User: The target is a lipocalin-like domain-containing protein from Pseudomonadota.

Target sequence: MSANLFTGTWRIVWMSAWDQDYVDMEVPGHVTFETARSGRFQFGLVQGQMDCRRQGRRVDFTWEGADEGDEMSGRGIAEIVDGELHGHLYIHLGDYSAFRAVRRSVATDKDGTGL

Starting antibody Fv, numbered sequentially along each chain (heavy H:, light L:, target residues unprefixed): VH: QVQLVQSGAEVKKPGSSVKVSCKASGGRFLASDISWVRQAPGQGLEYLGYIIVYSDSTRYNQKFKGRVTITADKSTSTAYMELSSLRSEDTAVYYCARSKVANMLGHGLDYWGQGTMVTVSS VL: DVVMTQSPLSLPVTLGQPASISCRSSQSLLDRFGNNDLYWFQQRPGQSPRRLIYKGSALDSGVPDRFSGSGSGTDFTLKISRVEAEDVGVYYCMQGLEYPPTFGQGTKLEIK

The two are predicted to dock like this:
Amino acid sequence: MSANLFTGTWRIVWMSAWDQDYVDMEVPGHVTFETARSGRFQFGLVQGQMDCRRQGRRVDFTWEGADEGDEMSGRGIAEIVDGELHGHLYIHLGDYSAFRAVRRSVATDKDGTGL
Amino acid sequence: QVQLVQSGAEVKKPGSSVKVSCKASGGRFLASDISWVRQAPGQGLEYLGYIIVYSDSTRYNQKFKGRVTITADKSTSTAYMELSSLRSEDTAVYYCARSKVANMLGHGLDYWGQGTMVTVSS
Amino acid sequence: DVVMTQSPLSLPVTLGQPASISCRSSQSLLDRFGNNDLYWFQQRPGQSPRRLIYKGSALDSGVPDRFSGSGSGTDFTLKISRVEAEDVGVYYCMQGLEYPPTFGQGTKLEIK
Repeated sequence: MSANLFTGTWRIVWMSAWDQDYVDMEVPGHVTFETARSGRFQFGLVQGQMDCRRQGRRVDFTWEGADEGDEMSGRGIAEIVDGELHGHLYIHLGDYSAFRAVRRSVATDKDGTGL
Repeated sequence: QVQLVQSGAEVKKPGSSVKVSCKASGGRFLASDISWVRQAPGQGLEYLGYIIVYSDSTRYNQKFKGRVTITADKSTSTAYMELSSLRSEDTAVYYCARSKVANMLGHGLDYWGQGTMVTVSS
Repeated sequence: DVVMTQSPLSLPVTLGQPASISCRSSQSLLDRFGNNDLYWFQQRPGQSPRRLIYKGSALDSGVPDRFSGSGSGTDFTLKISRVEAEDVGVYYCMQGLEYPPTFGQGTKLEIK
């Protein structure tokens, strides 16, 4: 199932492990769901590519990426709760963070989310 | 690759202060925590404290609270550790070490400087 | 502070033979996600420490695979499957779970 509930870019507005100043250090922190199976995210220097499994208002994913060039991977889950994205990100043999994200407004332009 | 280059050896008298520098290159300084660890001659390692560079937030080992001050200069990618009221037992090699802000929450210590010998003698 | 106790403190080893270093903490190093906040460092003669292993068992990039870390909770082991001449030095465990981070006393590895 490829529900359109997730598709698009979600602006990270809070993480439990890191301050918003870090989250937005390079680009505005974000999670982007591209296809039913794919997406990407960045917060601070951490970038990931997601392999997603969507089911209703929930998505489970694994991810691969890097932090400052060092390879990382992990898993996560996210749900849509009252129009917000509420998620959990796990780094393999590393840290964990909860996160909250909101849909990017139309006023931020179609390219601004890739930032 | 990340490199940490420290200032040169110092000889100090008891009661004075020393300030050791740690210049970082090859990484993103703002996304780093810089820790300071010392090693007395022939002995093990002792943690002094750290600074989170992007926020200037510091935390010190209570053993040294009041005597140690850690700062960072973002424009030169350099961290500093100042130890005041020096005593003979402060004679040690002082190391700076780096951790990434993300992953391993401030204490990974994945890259180390070459060390700075501080000798305190009358 | 969390006390880290290493044994042995001196470890003479024949070249090519295995070596094993024990580290015990005064309290569990398991975090709430099941990861051990335990690190191993190598300090070769005249050099600064170099991290070998993080989170109890994860090998750092560029560290030879003859090094391995194991254990959980309070008891941890660093193993070298075949000791080489360049492995001479002092090995330290460190915990990062409780502030301040604390180190074991060190284990001096020598070729006999």

Advisor: All the complexes and binding outcomes here are computed predictions, not measurements.

User: Where does a design with serine in place of H:Leu30 and leucine in place of H:Tyr54 stand relative to the start?

Advisor: Far behind in predicted binding. H:Leu30 packs against Met25, while H:Tyr54 hydrogen-bonds to Asp19 and lies against Asp21, Tyr22 and Met25. Smaller side chains may leave this patch uncovered, but the variant cannot be placed reliably. The start remains the running best.

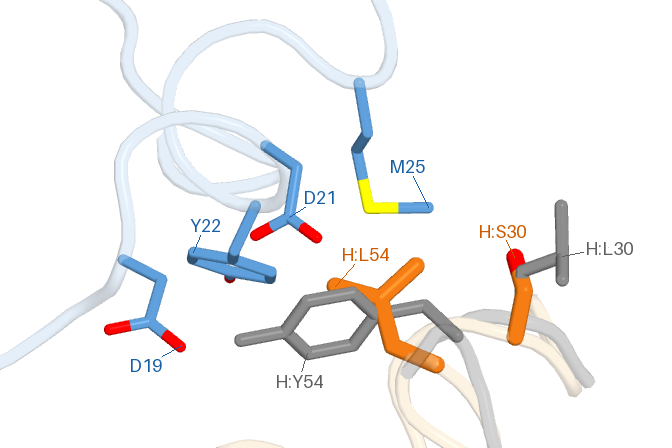
Leucine in place of H:Tyr54 and serine in place of H:Leu30 near Asp19, Asp21, Tyr22 and Met25, with old side chains gray, new ones orange and target residues blue. These views use one predicted model apiece and draw its polar contacts as dashes; the discussion ignores those that don't recur across predictions.

User: True or false: histidine in place of H:Ala102 loosens binding.

Advisor: True, as modeled. Alanine nestles against Trp18 and Tyr22. Histidine keeps Trp18 and hydrogen-bonds to Asp67 but loses Tyr22, and H:Asn103 leaves Met72. The polar ring probably fits this aromatic site less well.

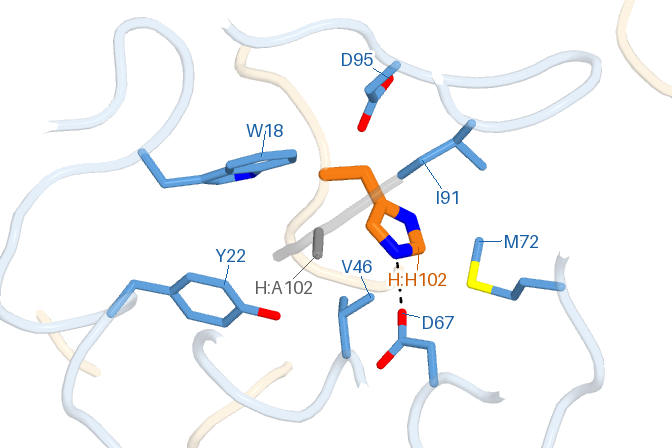
Histidine in place of H:Ala102, with Trp18, Tyr22 and Asp67.

User: With threonine in place of H:Arg28 and tyrosine in place of L:Asn35, does the binder hold on any differently?

Advisor: Yes, its predicted hold is far weaker. H:Arg28 forms a salt bridge with Glu26 and contacts Leu45 and Glu68, while L:Asn35 hydrogen-bonds to the Gly94 backbone. The variant's structure is too uncertain to explain the drop.

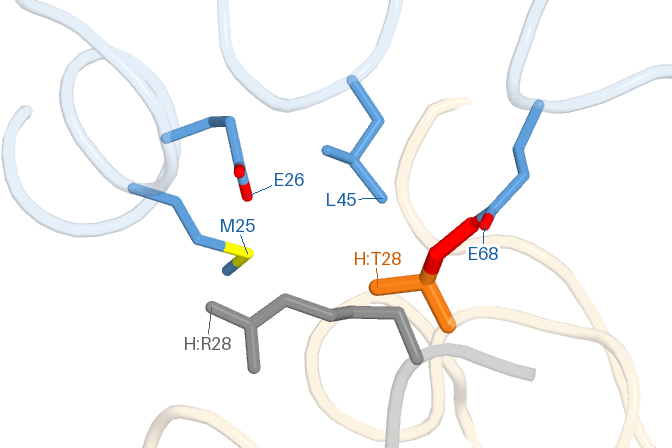
Threonine in place of H:Arg28, with Glu26, Leu45 and Glu68.

User: Estimate whether lysine in place of H:Ser55 improves, impairs or maintains binding.

Advisor: It is predicted to improve binding. Serine has no lasting target contact, whereas the longer, positive lysine reaches Asp19, which H:Tyr54 now also packs against. The new salt bridge apparently outweighs H:Asn103 losing Met72 and Asp95. This becomes the running best.

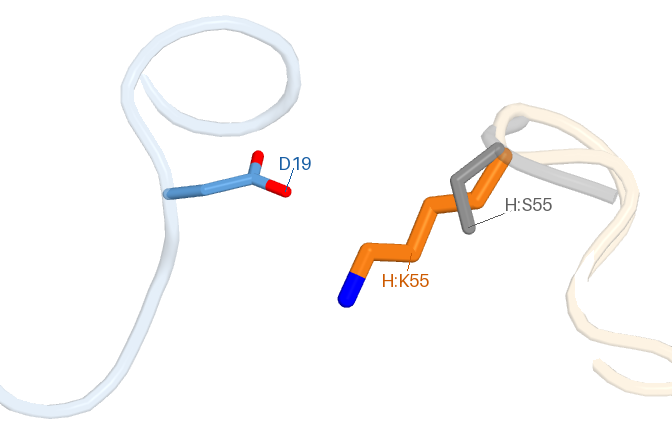
Lysine in place of H:Ser55, with Asp19.

User: Is asparagine in place of H:Lys100, with tyrosine in place of L:Asp37, an upgrade or a downgrade?

Advisor: A predicted downgrade. Asparagine still hydrogen-bonds to Asp67 but, being neutral, loses lysine's salt bridge to Asp70. That seems the likelier cost, since neither residue at L:37 steadily touches the target.

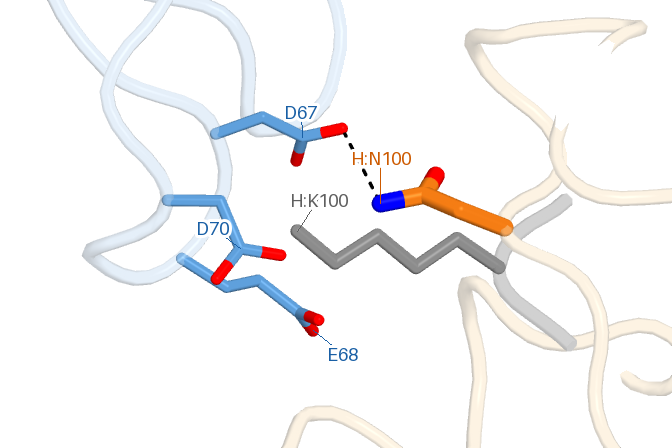
Asparagine in place of H:Lys100, with Asp67, Glu68 and Asp70.

User: Where does a design with alanine in place of H:Asp33 and aspartate in place of H:Leu105 land?

Advisor: Above the running best in predicted binding, so both substitutions carry forward. Neither residue at H:33 has a steady target contact, and H:105 trades packing on Met72 for a normally unfavorable negative charge beside Asp95. However, H:Asn103 gains packing on Met72 and Ile91 and a backbone hydrogen bond to Asp95. That may help, as might removing H:Asp33's charge against an acidic target, but the effects cannot be separated.

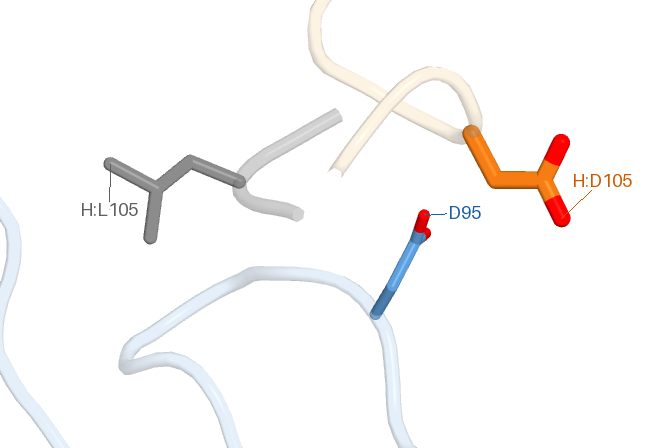
Aspartate in place of H:Leu105 near Asp95, with the old binder laid onto the new pose.

User: Where does tyrosine in place of H:Arg98, plus leucine in place of H:Ala102, stand against the running best?

Advisor: Behind it, by prediction. The salt bridge from H:98 to Glu68 becomes a hydrogen bond. Leucine reaches further, to residues including Phe43, Val46, Met72 and Ile91, but H:Asn103 loses those last two and H:Val101 loses its backbone bond to Trp18. The added bulk may displace its neighbors.

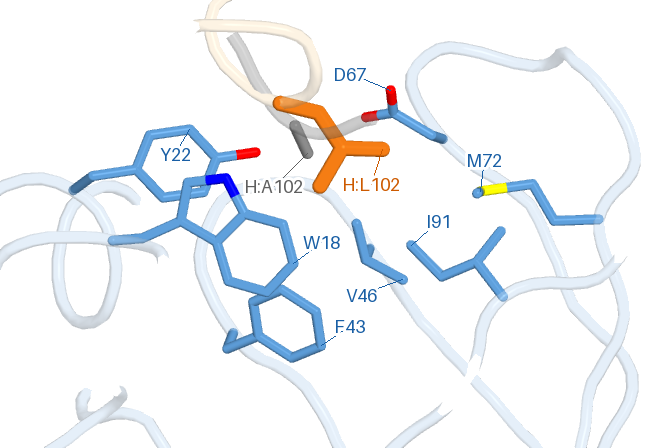
Leucine in place of H:Ala102, with Trp18, Phe43, Val46, Met72 and Ile91.

User: True or false: lysine in place of H:Arg28 makes binding less tight.

Advisor: False; computed binding is roughly equal. Lysine loses the Glu26 salt bridge but keeps the Leu45 packing and backbone hydrogen bond to Glu68, suggesting the bridge adds little. Arginine stays.

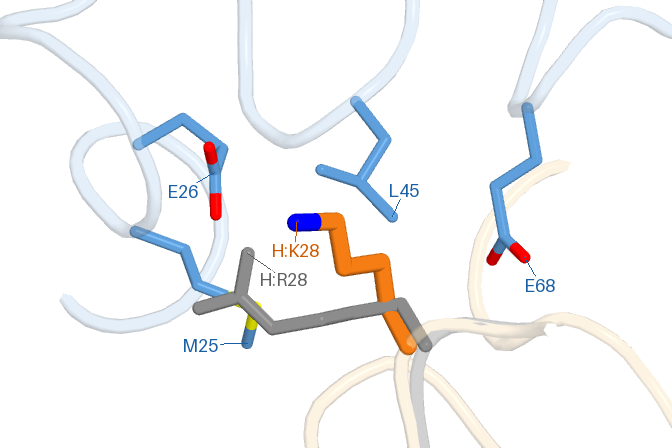
Lysine in place of H:Arg28, with Glu26, Leu45 and Glu68.

User: If we put lysine in place of H:Arg98 and arginine in place of H:Val101, does the hold change?

Advisor: Yes, it is expected to weaken. Lysine preserves the Glu68 salt bridge. Arginine retains valine's Trp18 and Tyr22 contacts and adds bridges to Asp67 and Asp95, but H:Lys100 loses Asp67 and H:Ala102 loses Trp18. Crowding, or partly burying a charge, may cost more than the bridges return.

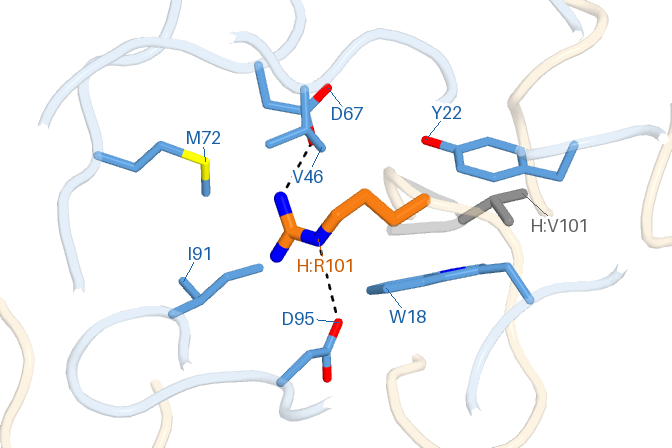
Arginine in place of H:Val101, with Trp18, Tyr22, Asp67 and Asp95.

User: Estimate the effect of arginine in place of H:His107 together with tyrosine in place of L:Asn35.

Advisor: Modeled binding improves, making this the running best. Histidine's hydrogen bond to the Leu93 backbone gives way to an arginine that only grazes His92 and Leu93. Tyrosine rests against Leu93, which asparagine merely brushes. Hydrophobic packing and extra positive charge could both contribute.

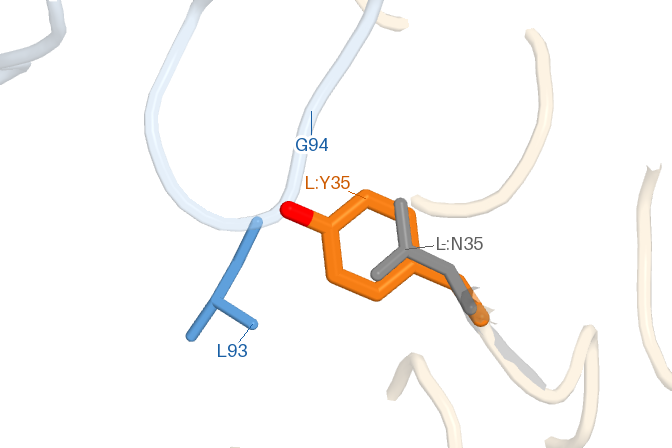
Tyrosine in place of L:Asn35, with Leu93 and Gly94.

User: On this background, is lysine in place of H:Arg28 an upgrade or a downgrade?

Advisor: Neither; the prediction is a sideways move. Like arginine, lysine here pairs with Glu26, touches Leu45 and makes the backbone bond to Glu68. The running best is unchanged.

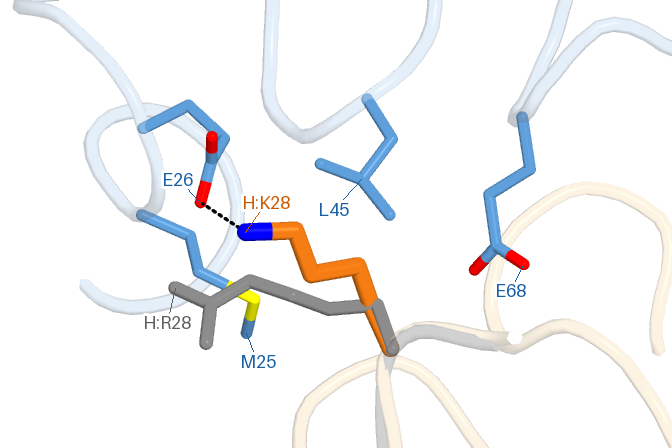
Lysine in place of H:Arg28, with Met25, Glu26, Leu45 and Glu68.

User: Where does aspartate in place of H:Arg107 land?

Advisor: Below the running best in predicted binding. The faint contacts with His92 and Leu93 disappear, as does H:Asn103's backbone bond to Asp95. Reversing the charge plausibly sits poorly with this acidic surface.

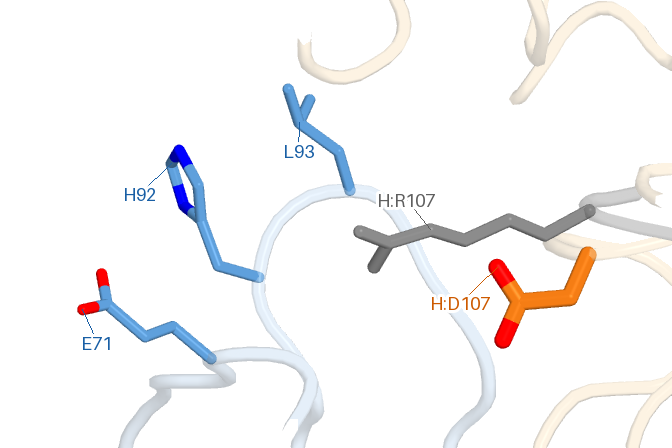
Aspartate in place of H:Arg107, with Glu71, His92 and Leu93.

User: How does asparagine in place of L:Tyr54 compare with the running best?

Advisor: It falls behind in the predictions. Either residue at this framework position only skims Leu93, so local contacts explain little. Elsewhere, H:Lys55 loses its Asp19 bridge and H:Asp110 moves away from Asp70, suggesting a shift in how the binder sits.

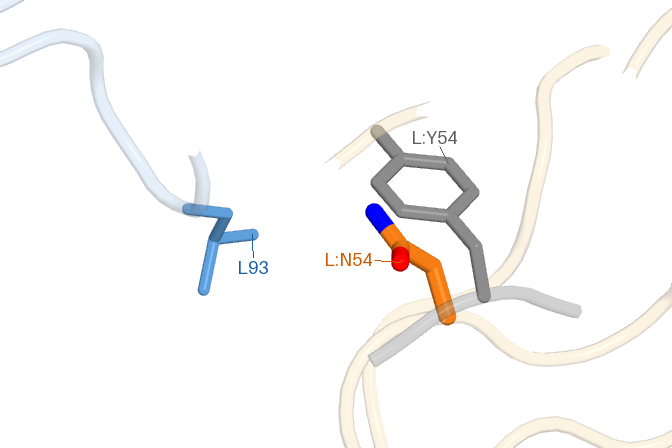
Asparagine in place of L:Tyr54, with Leu93.

User: True or false: serine in place of H:Arg28 weakens binding.

Advisor: False; predicted binding is about the same. Serine gives up the Glu26 bridge and the packing on Leu45 and Glu68, keeping only the backbone bond to Glu68. The long side chain appears dispensable, though the running best retains it.

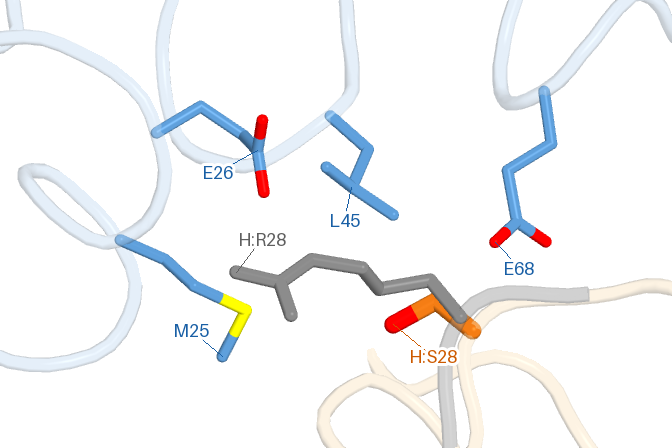
Serine in place of H:Arg28, with Glu26, Leu45 and Glu68.

User: With tyrosine in place of both H:Gly27 and H:Lys100, does the binder hold on differently?

Advisor: Yes, its modeled grip loosens. H:27 hardly reaches Glu68 either way. H:Tyr100 packs along Asp67, Glu68 and Asp70 and hydrogen-bonds to Glu68, but lysine's Asp70 bridge is gone. So are the bridges from H:Arg98 to Glu68 and H:Lys55 to Asp19. Aromatic packing seems a poor replacement for charge pairing here.

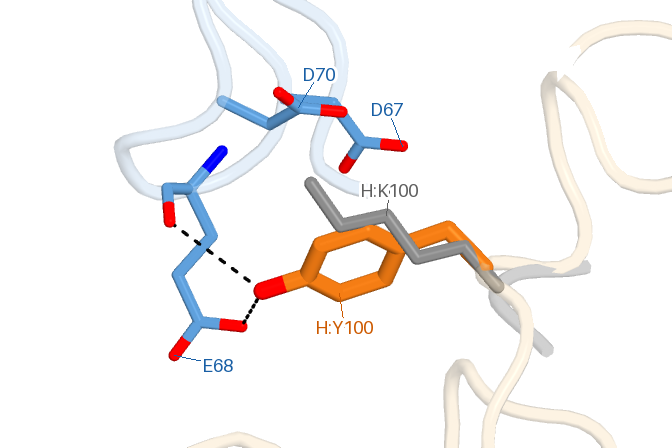
Tyrosine in place of H:Lys100, with Asp67, Glu68 and Asp70.

User: Which design is best overall?

Advisor: The one carrying H:Ala33, H:Lys55, H:Asp105, H:Arg107 and L:Tyr35. It is predicted to bind far better than the start, with a confidently modeled interface.

Its sequence: VH: QVQLVQSGAEVKKPGSSVKVSCKASGGRFLASAISWVRQAPGQGLEYLGYIIVYKDSTRYNQKFKGRVTITADKSTSTAYMELSSLRSEDTAVYYCARSKVANMDGRGLDYWGQGTMVTVSS VL: DVVMTQSPLSLPVTLGQPASISCRSSQSLLDRFGYNDLYWFQQRPGQSPRRLIYKGSALDSGVPDRFSGSGSGTDFTLKISRVEAEDVGVYYCMQGLEYPPTFGQGTKLEIK

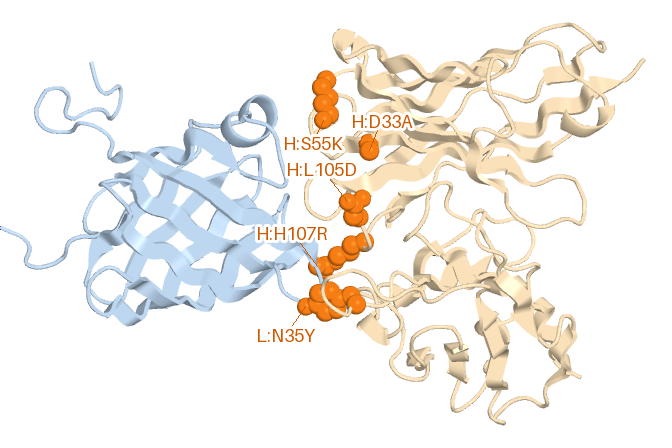
The whole final complex, target pale blue and binder pale orange, with side chains that differ from the start as orange spheres.

User: What does this target want from a binder?

Advisor: The predictions favor positive side chains facing its acidic residues: H:Lys55 at Asp19, H:Arg98 at Glu68 and H:Lys100 at Asp70. Hydrophobic and aromatic residues cover the other patches, with H:Leu30 and H:Tyr54 around Met25, L:Phe33 on Tyr96 and L:Tyr35 on Leu93. Near Trp18, they favor compact H:Val101 and H:Ala102, with H:Asn103 bonding to Asp95.

H:28 tolerates arginine, lysine or serine, all keeping the backbone bond to Glu68. Threonine there fares badly alongside L:Tyr35, a reminder that paired substitutions leave individual effects uncertain.

The predictions argue against bulk at H:101 or H:102, neutral replacements for H:Arg98 or H:Lys100, aspartate at H:107 and shrinking either chain's Tyr54. Extra contacts seem to help little when they cost neighboring residues their hold on Trp18.